The target was the macroglobulin domain-containing protein of a Marinimicrobia bacterium.

Target sequence: MSVFTLFSIFLLSSEPADTIEKLPVENFLETVRIIHHPEEIMFQGRVYDLELFVHFPEDSLESVSLFIRTDTTSRYQEIPMKLNRGRYSVRYDPAVFPGLLLQYFFVVRLKDYSIFATPINNNGVIQPVIHKLINPVEYYKKEF

Starting minibinder sequence: MSKFEKELNEFLEAFKKRLADRGLVFTDRIEEKAKEAFKLLFGPNGNSPEEIVDLVIMILKNEFQ

Here is the predicted structure of the unmutated complex.
């Protein structure tokens, strides 16, 4: 990377407003720096840990939050996540979040006022993880 | 005006009204953060206009201190 090519940093810091105004800025608030691996199946009545890997320095973080709702609660609730053994987590307990349809996403706020979220679709918009909670009796009946 | 800009303006008006109803101040900083948060939520994802305002207020809750 050449020194004069690095003066493109000035271009980033002085961002031309007219260029941004003409084109919708792609909302790349998705980043490989925050990663969630959803369960393939979630069963009714079971507890799960909802985890997020966050690859920002801890001292740059303002907050790491889960946003969660169910079909019996129409509004999202924001739950702070705790760092445990290299990952942020929140316990999903169906006694606390009753319902049959679970929706959630994550928001990471940095001290520099950046906001990141996951999952993000190809248009840069939050795409919540959606689970229809499976009745284990019906599920294992098919296996027999 | 693009669909995004039209919906952003409608969002900002609803957001300002919700802040005023709650006695909260709408500053230039809060406006810029609200636009940032709206970009995360804009699209065909099934979020209602009221839900987007609610989510932005939640996402920005520390800015209202």

All structures and binding effects came from computation rather than measurement.

## Design 1

The starting binder, the first template, received L to N at position 55 and M to F at position 58. Both helix 3 residues had touched target F67, with L55 also meeting target Y76, and M58 target Q77, E78 and R109. For binding, the pair was predicted to be detrimental. No reliable complex emerged; polar asparagine may have suited the aromatic patch poorly, or phenylalanine may have crowded it.

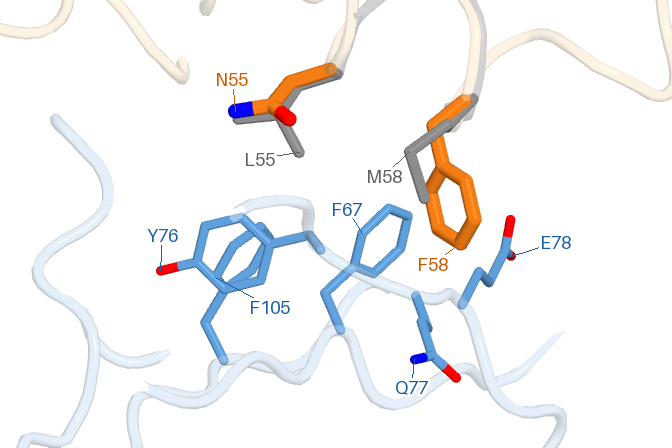
Replacements at positions 55 and 58 on the template's pose (old side chains gray, new orange), with target F67 and Y76 (blue). Dashes in these pictures mark polar contacts in a single prediction; a bond that most other predictions lack is treated as absent in the text.

## Design 2

The replacements were K to Y at position 39, which had grazed target G124 and V125, and I to L at position 59, which had rested against target F67 and I115. With these, the binder likely ranked below the template. In a shifted pose, Y39 reached target P24, V25 and N123, while L59 exchanged target I115 for V107. The rearrangement may have cost more than the new contacts supplied.

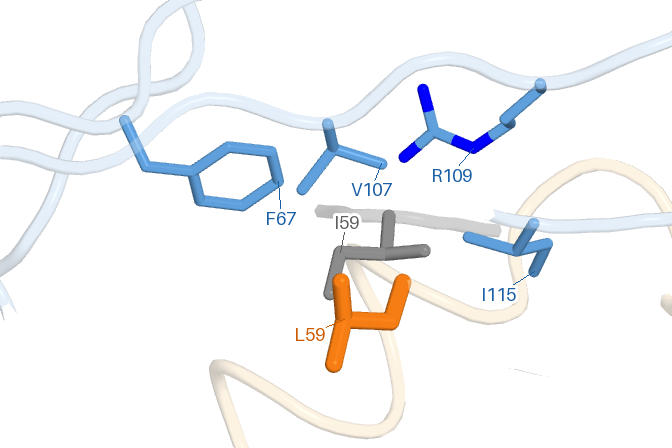
I to L at position 59, with target F67, V107, R109 and I115.

## Design 3

K to R at position 61 altered a helix 3 residue salt-bridged to target E78. Engineered into the template, it preserved predicted binding and was not retained. Arginine kept the bridge but lay near target R109, whose like charge may have offset any benefit.

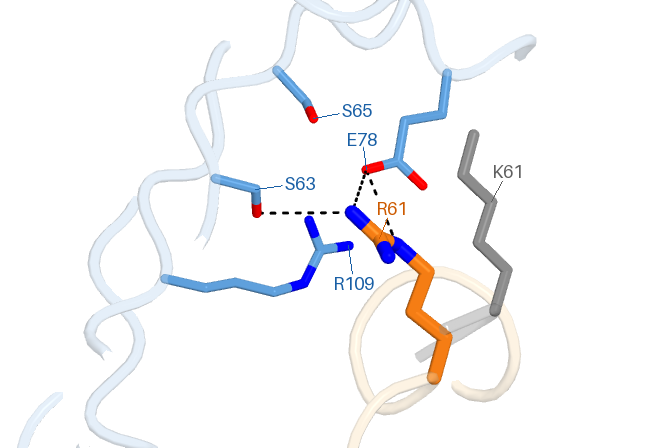
K to R at position 61, with target E78 and R109.

## Design 4

M to I at position 58 and K to Q at position 61 changed two residues that had contacted target E78. Together they represented a large predicted loss for binding. The binder could not be placed with confidence; the missing positive charge and the branched side chain near target F67 were both plausible causes.

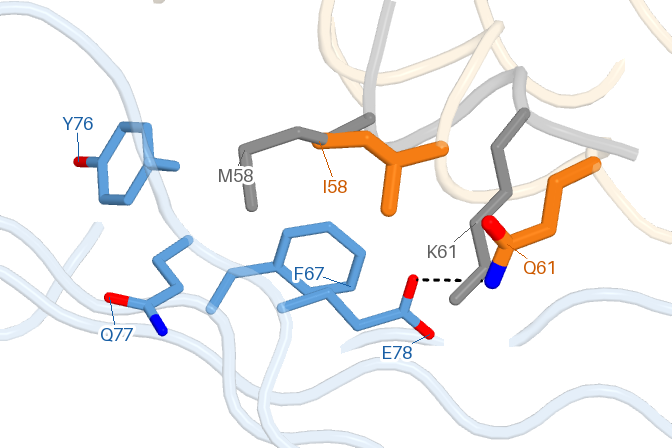
Replacements at positions 58 and 61, with target F67, Q77 and E78.

## Design 5

A variant with K to P at position 61, the salt-bridge partner of target E78, was built from the template. It was predicted to be the weaker binder. Its placement was uncertain, but proline removed the charge and probably disturbed helix 3.

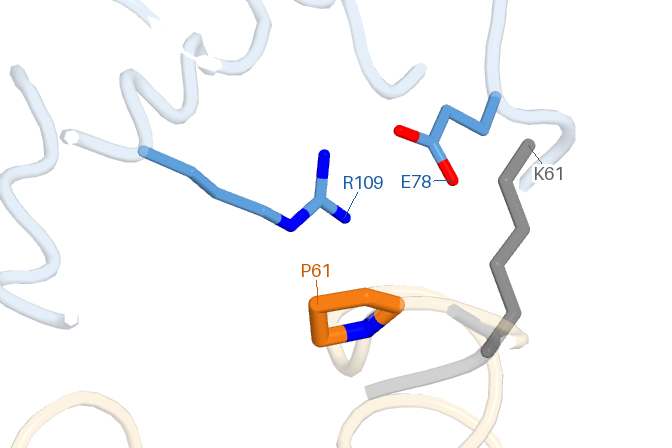
K to P at position 61 on the template's pose, with target E78 and R109.

## Design 6

D to E at position 21, a helix 1 site without steady contacts, accompanied N to D at position 45, a loop residue hydrogen-bonded to the backbone of target I126. Following these replacements, the modelled complex was about equally stable, and the template was kept. D45 only brushed target Q127, suggesting that the hydrogen bond had been dispensable.

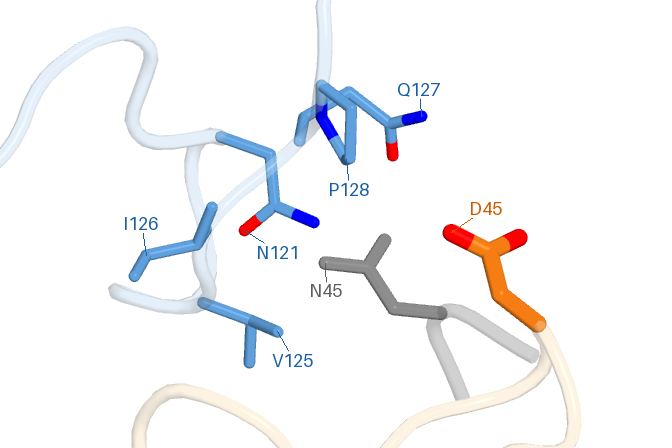
N to D at position 45, with target I126 and Q127.

## Design 7

E to D at position 36, which had no lasting contact from helix 2, was paired with L to M at position 55, which had lain against target F67 and Y76. The computed effect on binding was detrimental. No dependable pose was found. As in design 1, the aromatic patch may have preferred leucine, although neither design isolated that replacement.

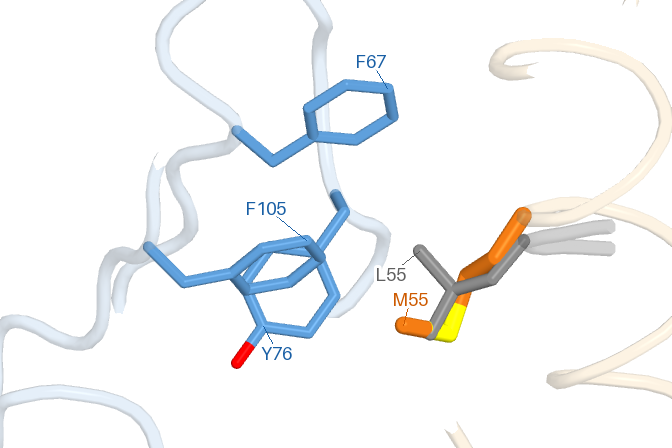
L to M at position 55, with target F67, Y76 and F105.

## Design 8

P to V at position 44 changed a loop residue that had made no steady target contact. With it, the binder was predicted to rank far above the template, which it replaced. V44 packed against target I126 and P128, and the pose shifted. Binder E36, I59 and N62 gained contacts with target I115, V107 and E62, respectively, while binder N45 and M58 lost hydrogen bonds. Valine probably supplied a hydrophobic anchor, and removing proline may have let the loop settle.

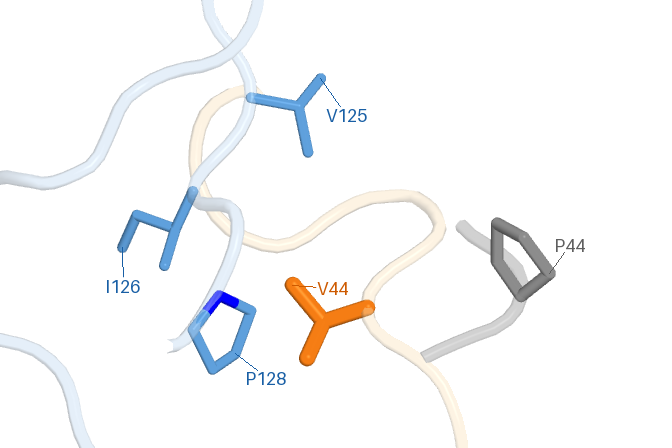
P to V at position 44, the old binder overlaid on the new pose, with target I126 and P128.

## Design 9

The replacements were K to Q at position 39, at the edge of target G124 and V125, and M to A at position 58, against target F67. Introduced into the V44 template, they loosened predicted binding. Q39 remained peripheral, and A58 still met target F67 while its backbone bonded to target R109, but binder E36 lost target I115. Alanine may have covered the aromatic ring less fully.

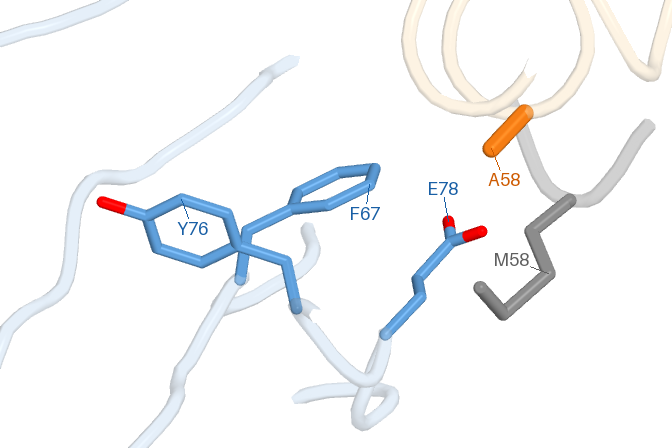
M to A at position 58, with target F67, Y76 and E78.

## Design 10

R to N at position 29, which had touched target Y113, was combined with I to Y at position 59, which had nestled among target F67, V107 and I115. This amounted to a large loss for computed binding. No convincing complex was obtained. Tyrosine was plausibly too large for that hydrophobic site, although shortening residue 29 may have contributed.

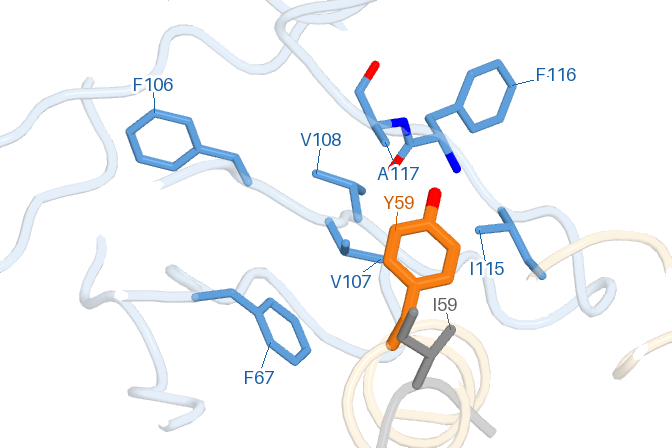
I to Y at position 59 on the template's pose, with target F67, V107 and I115.

## Design 11

This variant carried V to A at position 44, which had packed against target I126 and P128, and E to L at position 51, which had been salt-bridged to target R69. It was predicted to be much the weaker binder. Its pose was unresolved, perhaps because the loop anchor was trimmed and a charge pair removed at once.

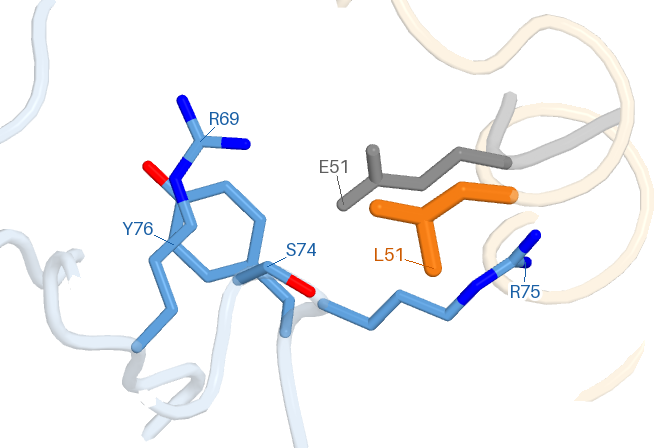
E to L at position 51 on the template's pose, with target R69, R75 and Y76.

## Design 12

E to W at position 36, against target I115, accompanied E to L at position 63, which had paired with target R109 and touched target Y113. Afterward, the modelled complex was far less stable. Both sites kept their packing partners, but the salt bridge vanished, the pose moved and binder K33 lost target Y113. Either the added bulk or the lost charge could have been responsible.

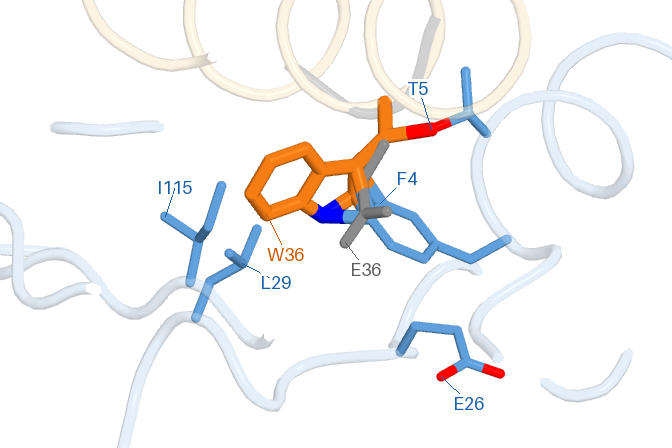
E to W at position 36, the old binder overlaid on the new pose, with target L29 and I115.

## Design 13

The replacements were L to F at position 40, which had held target I126 through packing and a backbone hydrogen bond, and N to V at position 62, which had hydrogen-bonded to target E62. For predicted binding, they were strongly detrimental. F40 kept the backbone bond but packed against target G124, while V62 met target I20. Helix 2 lost contacts with target Y113 and I115, suggesting that the binder had shifted to a poorer fit.

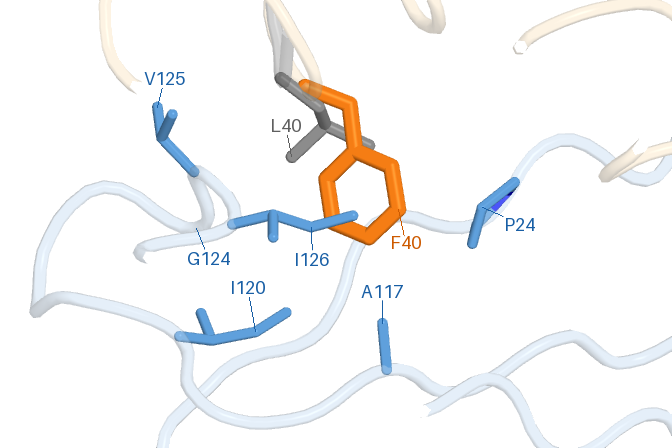
L to F at position 40, the old binder overlaid on the new pose, with target G124 and I126.

## Design 14

N to D at position 47 altered a loop residue hydrogen-bonded to target R69. With this replacement, the binder likely ranked far below the template. D47 formed a salt bridge with that arginine, but the pose shifted, and binder K33, E36 and I59 lost packing against target Y113, I115 and V107, respectively. Binder K61 also approached the like-charged target R109. The new bridge may have pulled the binder out of position.

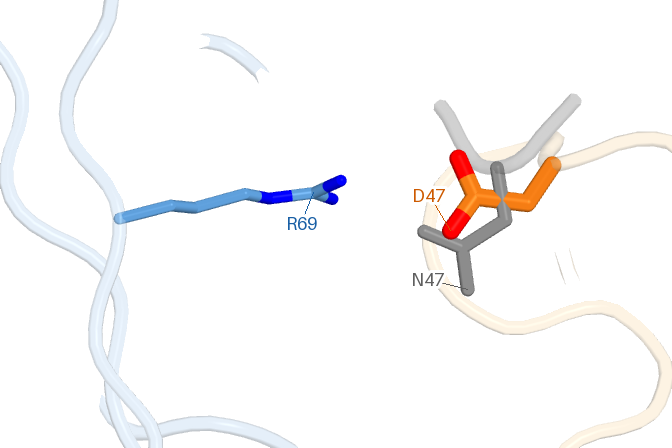
N to D at position 47, the old binder overlaid on the new pose, with target R69.

## Design 15

S to D at position 48, a loop site without a steady partner, was combined with E to D at position 63, which had engaged target R109 and Y113. Engineered into the template, the pair tightened predicted binding and was carried forward. D63 kept both partners, and D48 formed a salt bridge with target R75. Binder L41, V44 and E51 gained packing against target F105, Y76 and R75, respectively. The added charge pair may have helped, but neither replacement was tested alone.

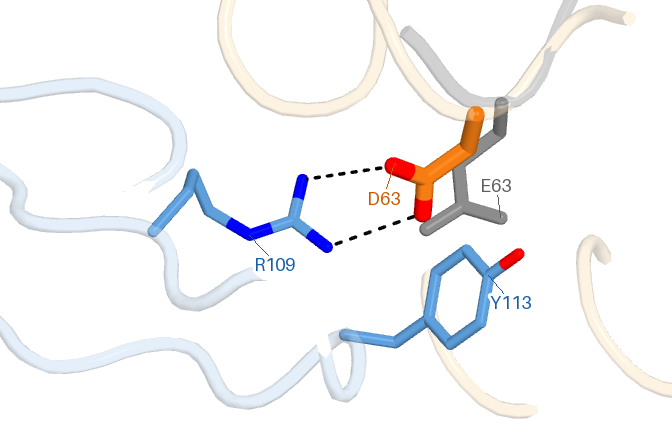
E to D at position 63, with target R109 and Y113.

## Design 16

E to R at position 32 in helix 2 and N to L at position 47 in the loop changed residues that lacked steady contacts in the updated template. The pair represented a predicted gain for binding and was retained. R32 remained unengaged, whereas L47 packed against target Y76. This hydrophobic contact may have outweighed the packing lost by binder L40, L41 and V44 against target I115, F105 and Y76, although an indirect effect of R32 was not excluded.

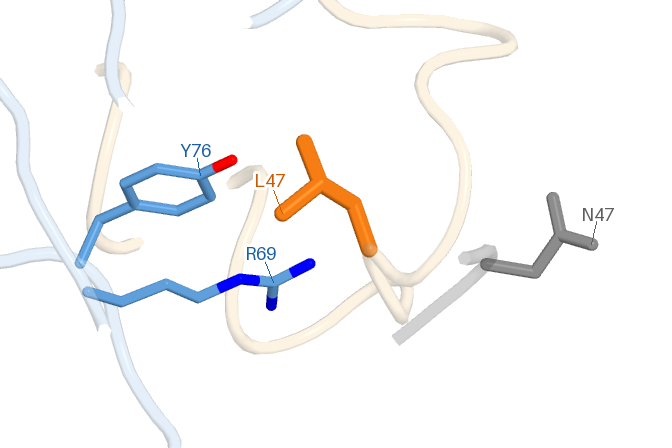
N to L at position 47, the old binder overlaid on the new pose, with target R69 and Y76.

## Final design and target preferences

Design 16 was the best overall, with predicted binding far better than at the start and a confidently modelled interface. It carried the new residues R32, V44, L47, D48 and D63.

Final sequence: MSKFEKELNEFLEAFKKRLADRGLVFTDRIERKAKEAFKLLFGVNGLDPEEIVDLVIMILKNDFQ

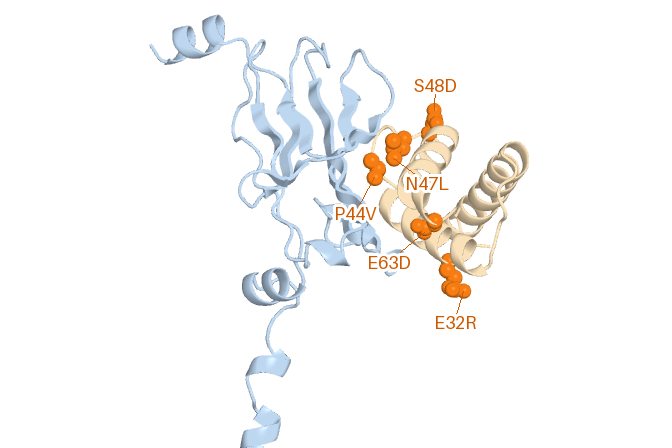
The final complex, with the target pale blue, the binder pale orange and side chains differing from the start as orange spheres.

The predictions favored medium-sized hydrophobic side chains in two regions. On helix 3, binder L55, M58 and I59 covered target F67 and nearby Y76, V107 and I115. On helix 2 and the following loop, binder L40 and V44 held the target loop around I126, and L47 extended the packing to target Y76. Valine at position 44 was the only replacement to improve predicted binding on its own.

Around these regions, the models favored complementary polar groups: acids at binder positions 51, 54 and 63 facing target R69, R75 and R109, lysine or arginine at 61 facing target E78, and asparagine at 62 bonding to target E62. The long side chains of binder R29, K33 and E36 covered target Y113 and I115. An acid at position 48 accompanied a gain, although its salt bridge was not among the final contacts.

The predictions disfavored proline at binder position 61 and aspartate at 47. Paired replacements also argued, less directly, against aromatic residues at 36, 40, 58 and 59, alanine at 44 or 58, replacing L55, and removing the charges at 51, 61 or 63. Overall, they favored added contacts that left the packing against target V107, Y113 and I115 largely in place.